# Fitting a nanobody to an acidic strand

An exposed strand rich in carboxylates poses a chemical problem: its charged groups are comfortable in water, and a binder that covers them must replace the interactions they lose. Our target, a bacterial UPF0033 domain-containing protein, mixes such groups with leucines, beside a lysine-bearing helix and a loop.

Target sequence: MLLIYLYVKFYFDKVEFTIPSGLLALIRRVDKETGMADIKPDKVLDVRGLKCPMPLVKVRQSLRNMHSGEVLEIVADDITTKSTFAAYLKHSGDELLELDEAGEEIRYYIRKK

Starting nanobody: QVQLQESGGGLVQAGGSLRLSCAASGRTKSLLWSGWFRKAPGKEREFVAAIHLVLDDIYYADSVKGRFAFSRDNAKNTVYLQMNSLKPEDTAVYYCVATRLKPRYYTDPEEYQYWGQGTQVTVSS

Predicted complex (target, then binder):
Amino acid sequence: MLLIYLYVKFYFDKVEFTIPSGLLALIRRVDKETGMADIKPDKVLDVRGLKCPMPLVKVRQSLRNMHSGEVLEIVADDITTKSTFAAYLKHSGDELLELDEAGEEIRYYIRKK
Amino acid sequence: QVQLQESGGGLVQAGGSLRLSCAASGRTKSLLWSGWFRKAPGKEREFVAAIHLVLDDIYYADSVKGRFAFSRDNAKNTVYLQMNSLKPEDTAVYYCVATRLKPRYYTDPEEYQYWGQGTQVTVSS
């Protein structure tokens, strides 16, 4: 169970999409069994392979099209996103709910204000 | 998944200073918040200080503001609490804390996933 959850989490696909309700239910079960956080993203944005400033550009575009309270999961592999996203968050009022850094991937969970 | 180890506690006279250290090991790159709480005998755990590890925003309890300074050394995965102008009322066991998840209230001890074993600070009059 943990290995399946980690596989899904680490290899979550590369484009923005709305998570189907059935897949969300599976993710929740895995989280409860592993004791991991119960974050339910409304959209997933994959910015791996993109260089500064494109990850932040894509994140801003996605958040602009989301409603207050919705959660964006971002999968990045550029370490500079830590500083550029922090700068954005300080001024935007959007909230960083969780950061999950494993290997060379960084997953951000941002709630739109 | 994360282990926290405090050090630097001890006995000090009022007006003196101590520096607490908290070394983190394990999966520390995913931590979002770290902080310090203290517990005196017969009292509930009291918030002392916290830092947002991504934004570098630091927060202090009113009772320690201006006397305590929170800092960190990312290369050592270590946070520090510099305690100056110590008073007998600062006597407590000090706990280093951390969490991977945004707390609803950074002052609420139940929001922190990881706790150190604590280090005793005793301030004599």

The effects on binding described here, like the structures, are inferred by computation and have not been observed. Numbering runs sequentially along each chain, without an antibody numbering scheme. Each round modifies the template, meaning the best design so far, and is compared with it. Target residues are always labelled as such; all others belong to the nanobody.

## 1. Val54Ala/Leu101Ile/Lys102Val

These changes are predicted to be strongly deleterious, and no reliable binding pose emerges. In the template, CDR2's Val54 rests on target Leu96, while in CDR3 Leu101 lies against target Glu98 and Lys102 forms a salt bridge with target Glu95. Alanine offers less packing surface and valine cannot pair with a carboxylate, so several losses may combine.

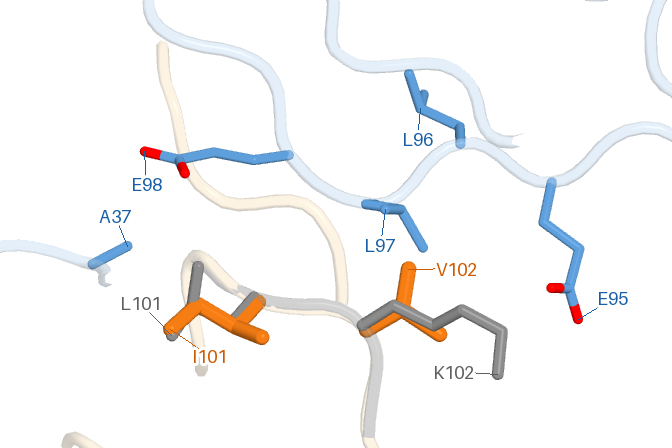
Lys102Val and Leu101Ile are overlaid on the template's pose near target Glu95, Leu97 and Glu98, with old side chains gray, new ones orange and target residues blue. In every panel, a dashed line is a polar contact in that particular model; a bond that most other predictions lack is treated as absent in the text.

## 2. Lys29Arg/Leu101Arg/Lys102Asn

This variant is expected to be a stronger binder, and it becomes the template. In CDR1, Arg29 keeps lysine's packing against target Glu101, adding a salt bridge to it and a hydrogen bond to the backbone of target Gly103. Arg101 pairs with target Asp38 and Glu98, where leucine offered only nonpolar contact.

Asn102 trades the salt bridge to target Glu95 for a hydrogen bond, keeps the backbone pairing with target Leu97, and removes a positive charge from beside target Arg111. Better charge matching plausibly explains the gain, though no single change can be credited.

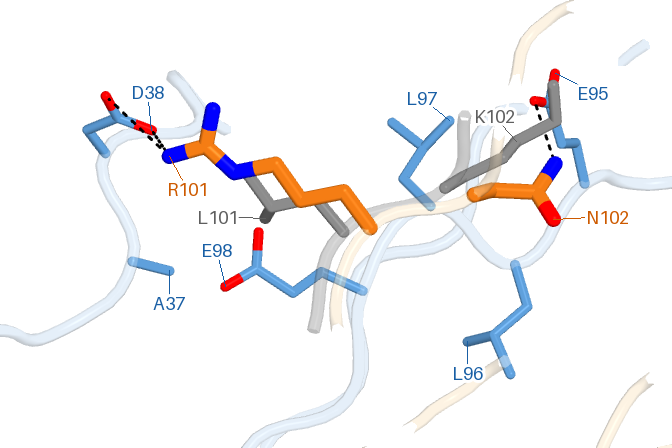
Lys102Asn and Leu101Arg are shown with target Asp38, Glu95, Leu97 and Glu98.

## 3. Arg29His/Leu55Asp/Asp57Gln

The modelled interface deteriorates sharply, leaving no dependable pose. Histidine is shorter than Arg29 and mostly uncharged, a poor substitute beside target Glu101. In CDR2, aspartate puts a charge where Leu55 covered target Ala86 and Lys90, and glutamine cannot keep Asp57's salt bridge to that lysine. Any of these could contribute.

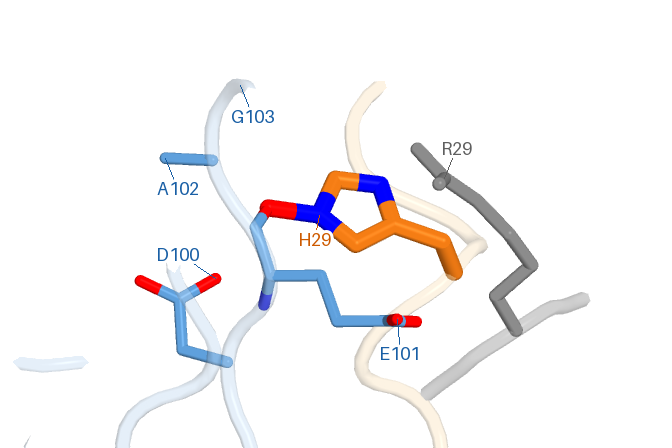
Arg29His is shown beside target Asp100, Glu101 and Gly103.

## 4. Arg27Ile/Leu55Val

The pair is predicted to bind more weakly. Arg27 in CDR1 had a salt bridge to target Asp100, whereas isoleucine makes no lasting contact. Val55 keeps the backbone hydrogen bond to target Lys90 but leans on target Leu89 instead of Ala86. The pose shifts, and Arg29 leaves target Glu101 for Asp100, a rearrangement that apparently fails to repay the losses.

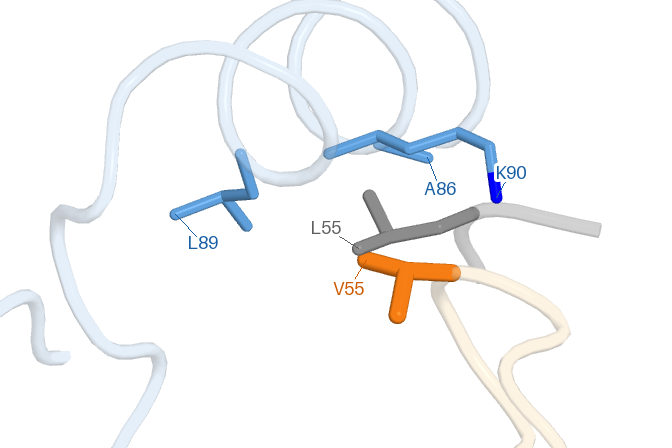
Leu55Val is shown with target Ala86, Leu89 and Lys90.

## 5. Arg29Asn/Ser30Ile

Here we expect a weaker binder. Asn29 still touches target Glu101 and hydrogen-bonds to its backbone, but the salt bridge and the bond to target Gly103 are gone. Ile30 rests on target Asp100 and, lacking a hydroxyl, loses serine's bond to the backbone of target Glu101. CDR3's Arg100 also loses its pairing with target Asp100. This end of the strand seems to prefer charged and polar partners.

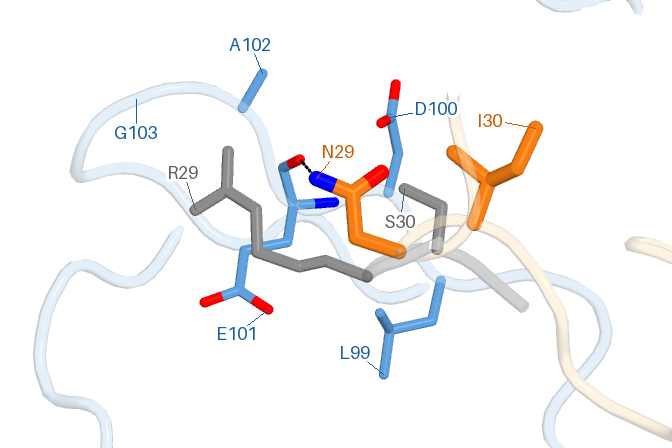
Arg29Asn and Ser30Ile are shown along target residues Leu99 to Gly103.

## 6. Arg29Ser/His52Arg/Arg101Lys

The variant is predicted to bind far more weakly, and it cannot be placed with confidence. Serine lacks Arg29's reach and charge. CDR2's His52 only grazed target Leu96, so arginine brings a long cation toward a nonpolar spot. Lys101 preserves the charge that paired with target Asp38 and Glu98, but offers a narrower spread of hydrogen-bond donors. Their separate effects are unknown.

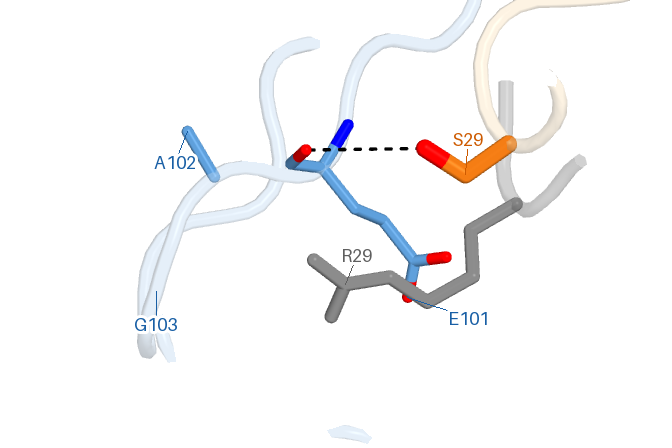
Arg29Ser is shown near target Glu101, Ala102 and Gly103.

## 7. Thr99Ala/Arg104Pro/Thr107Asp

The modelled interface improves, and these CDR3 changes are carried forward. None of the three positions holds a steady target contact before or after. Elsewhere, Arg100 switches from target Asp100 to Asp31, Arg101 gains packing on target Met36, and the backbone of framework Gln1 hydrogen-bonds to target Glu33. Proline restricts backbone motion, so one possible explanation is a reshaped CDR3 that better meets the target's loop.

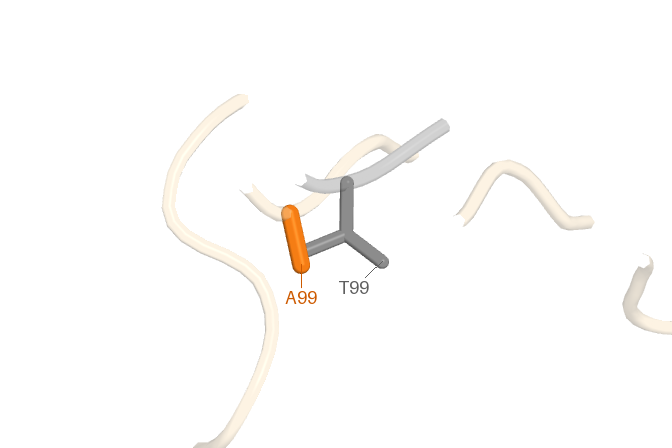
Thr99Ala is shown with no target residue near enough to draw.

## 8. Arg29Gly/Val54Ala/Gln113Lys

This combination is predicted to be highly deleterious, with no credible pose. Glycine removes the side chain that lay on target Glu101, alanine reduces the cover over target Leu96, and lysine adds charge where CDR3's Gln113 nestled against target Thr34 and Met36. Val54Ala also featured in round 1, which casts suspicion on it without isolating it.

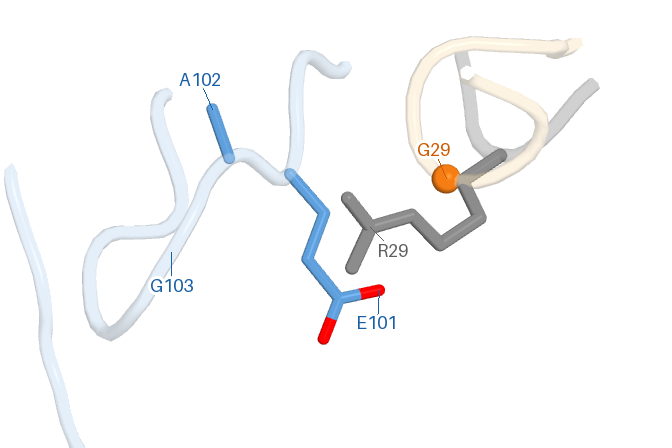
Arg29Gly is shown next to target Glu101, Ala102 and Gly103.

## 9. Val54Glu/Asp57His/Tyr114Ile

A much weaker binder is expected, and its placement is uncertain. Glu54 would press a carboxylate against target Leu96, probably at a cost in hydration. Isoleucine cannot reproduce the hydrogen bond from CDR3's Tyr114 to target Glu33. Asp57 only brushes target Lys90 in this template, so histidine has little direct contact to disrupt.

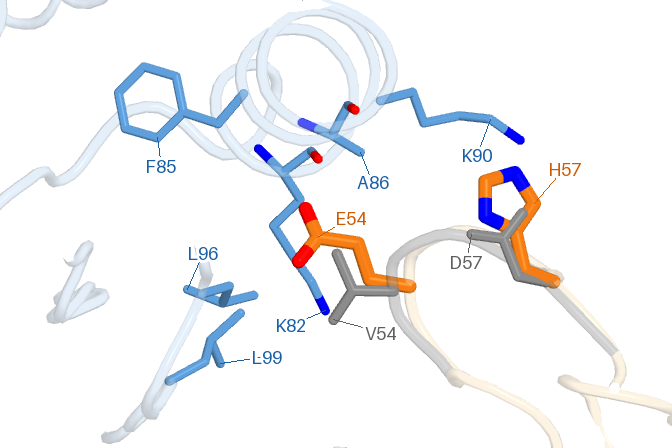
Val54Glu and Asp57His are overlaid on the template's pose near target Ala86, Lys90 and Leu96.

## 10. Arg27Tyr/Arg101Ser/Tyr114Asp

Binding is predicted to be much weaker, and no convincing complex forms in the model. Tyrosine gives up Arg27's salt bridge to target Asp100, and Asp114 would face the like charge of target Glu33. Serine is too small to imitate Arg101, which here lies against target Met36 and Ile39, bonds to the backbone of target Ala37 and pairs with target Glu98.

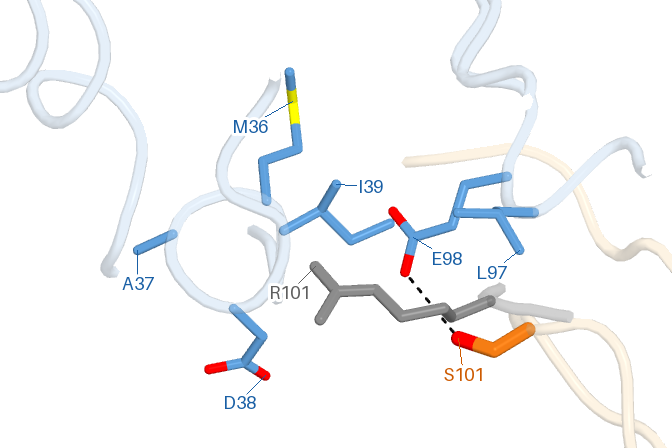
Arg101Ser is shown with target Met36, Ala37, Ile39 and Glu98.

## 11. Arg29Lys/Leu32Asn/Arg101Glu

The modelled interface deteriorates severely and the pose becomes unreliable. Lys29 was compatible with a pose in the starting design, so the other changes are likelier causes. Asparagine replaces CDR1's Leu32, a nonpolar cover for target Leu96 and Glu98, while Glu101 would turn the attraction to target Glu98 into repulsion.

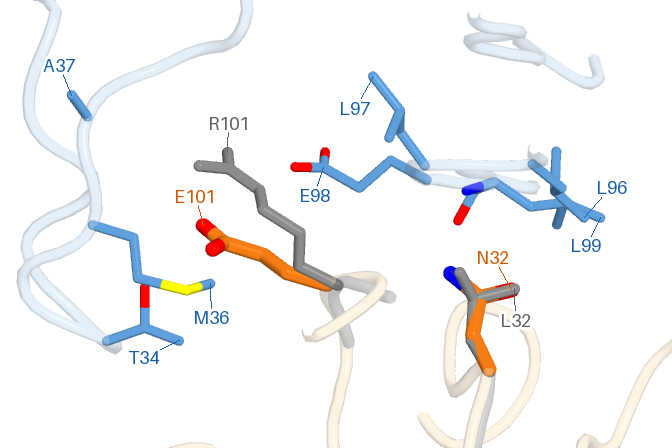
Arg101Glu and Leu32Asn are overlaid on the template's pose near target Met36, Leu96 and Glu98.

## 12. Thr28Pro/Asp57Glu

The resulting nanobody is predicted to bind more tightly and becomes the template. Position 28 in CDR1 has no persistent target contact with either side chain, and Glu57, like aspartate, only skims target Lys90. Proline might steady the loop, but the contacts do not explain the gain.

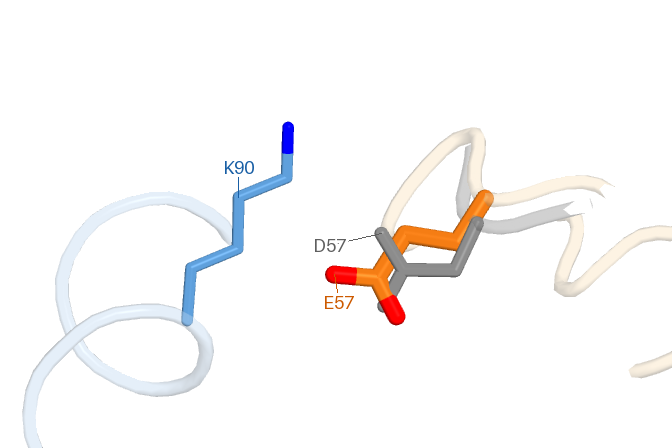
Asp57Glu is shown beside target Lys90.

## 13. Ser30Asp/Leu32Pro/Glu57Asp

These changes are predicted to be very deleterious, and no trustworthy pose remains. Ser30 hydrogen-bonds to target Asp100 and the backbone of target Glu101, where aspartate would meet like charges. Proline shortens Leu32's reach toward target Leu96 and may distort CDR1. Asp57 served in earlier templates and is a less likely culprit.

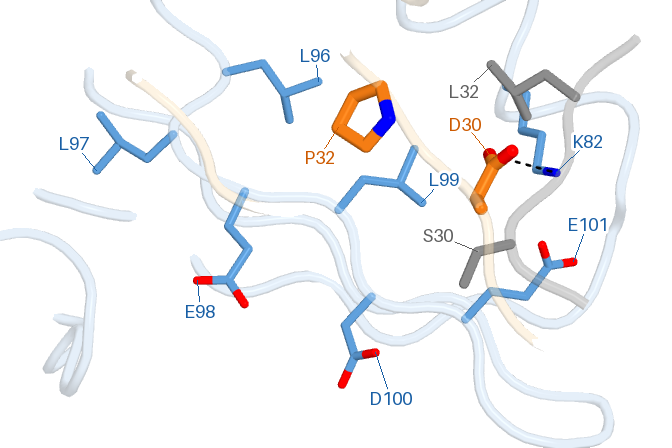
Ser30Asp and Leu32Pro are shown along target residues Leu96 to Glu101.

## 14. Arg29Leu/Leu55Ala/Tyr114Ser

This design is expected to be a far weaker binder, without a well-defined pose. Leucine cannot form Arg29's salt bridge to target Glu101, and alanine would leave target Ala86 and Lys90 less covered. Ser114 retains a hydroxyl but lacks the ring that carried it to target Glu33, so reach may matter as well as functional group.

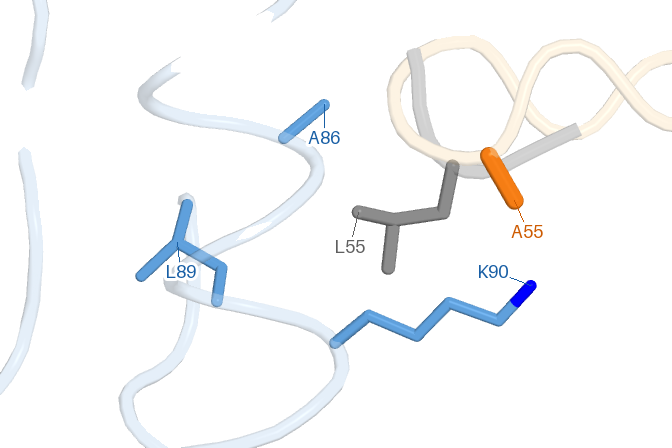
Leu55Ala is shown with target Ala86, Leu89 and Lys90.

## 15. Arg27Leu/Ser30Pro/Asn102Asp

Much weaker binding is predicted, with the pose left unresolved. Arg27 now makes only glancing contact with target Glu101 and Ala102, so the other changes appear to remove more. Proline lacks Ser30's hydrogen-bond donors for target Asp100 and Glu101. Aspartate matches Asn102 in shape but swaps the donor facing target Glu95 for a negative charge.

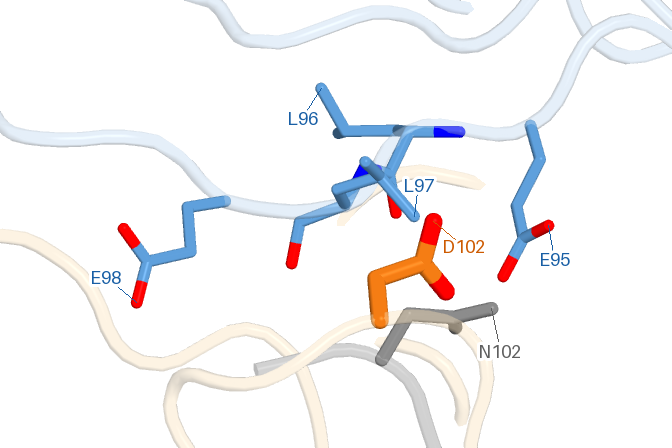
Asn102Asp is overlaid on the template's pose near target Glu95 and Leu97.

## 16. Asn102Glu/Tyr114His

The modelled interface deteriorates greatly, although a pose survives. Glu102 keeps the backbone pairing with target Leu97, but sets its charge beside target Glu95 where asparagine made a hydrogen bond. His114 loses tyrosine's hydrogen bond and packing with target Glu33. A new salt bridge from Arg100 to target Glu98 apparently cannot compensate.

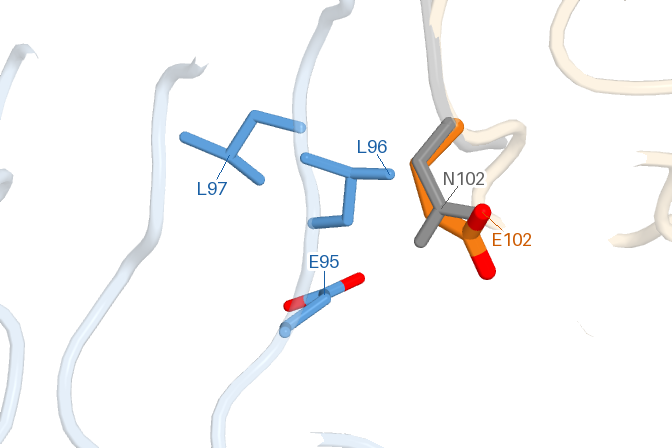
Asn102Glu is shown with target Glu95, Leu96 and Leu97.

## 17. Arg101Leu/Asn102Thr

This pair is predicted to be strongly deleterious, and no secure pose is found. Leucine forfeits Arg101's salt bridge to target Glu98 and its bond to the backbone of target Ala37. Threonine, shorter and branched, may not reach target Glu95. Leu101 did support a pose in the starting design, so its effect may depend on its neighbours.

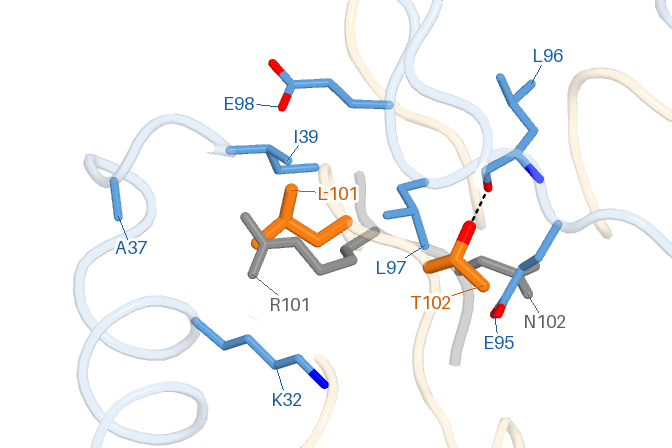
Arg101Leu and Asn102Thr are shown with target Ala37, Ile39, Glu95 and Glu98.

## What the target asks of a binder

The best design comes from round 12 and also carries the changes of rounds 2 and 7. It has a confidently modelled interface and is predicted to bind much more tightly than the starting nanobody.

Final nanobody: QVQLQESGGGLVQAGGSLRLSCAASGRPRSLLWSGWFRKAPGKEREFVAAIHLVLDEIYYADSVKGRFAFSRDNAKNTVYLQMNSLKPEDTAVYYCVAARRNPPYYDDPEEYQYWGQGTQVTVSS

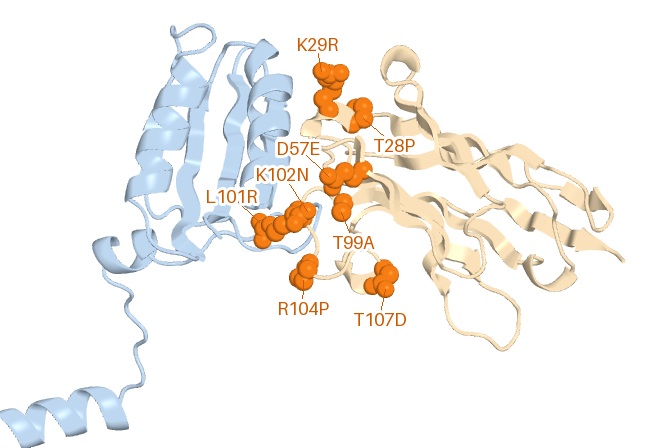
The whole final complex is shown with the target pale blue, the binder pale orange and side chains that differ from the start as orange spheres.

Because changes always came in groups, each positional preference is an inference. Along the acidic strand, the predictions favor cations and hydrogen-bond donors: Arg29 for target Glu101, a small polar Ser30 for target Asp100, and Arg101 spanning target Glu98 and the loop around target Met36. At 102 they favor neutral asparagine, which bonds to target Glu95 while its backbone pairs with target Leu97.

Nonpolar Leu32, Val54 and Leu55 cover target Leu96, Ala86 and the adjoining Lys90. On the target's loop, Arg100 meets target Asp31, Gln113 rests on target Thr34 and Met36, and Tyr114 joins the nanobody's N terminus at target Glu33. Prolines at 28 and 104, away from direct contact, accompany predicted gains.

The predictions argue against carboxylates at 30, 101, 102 and 114, against shrinking the nonpolar contacts or making them polar, and against proline at the contacting positions 30 and 32.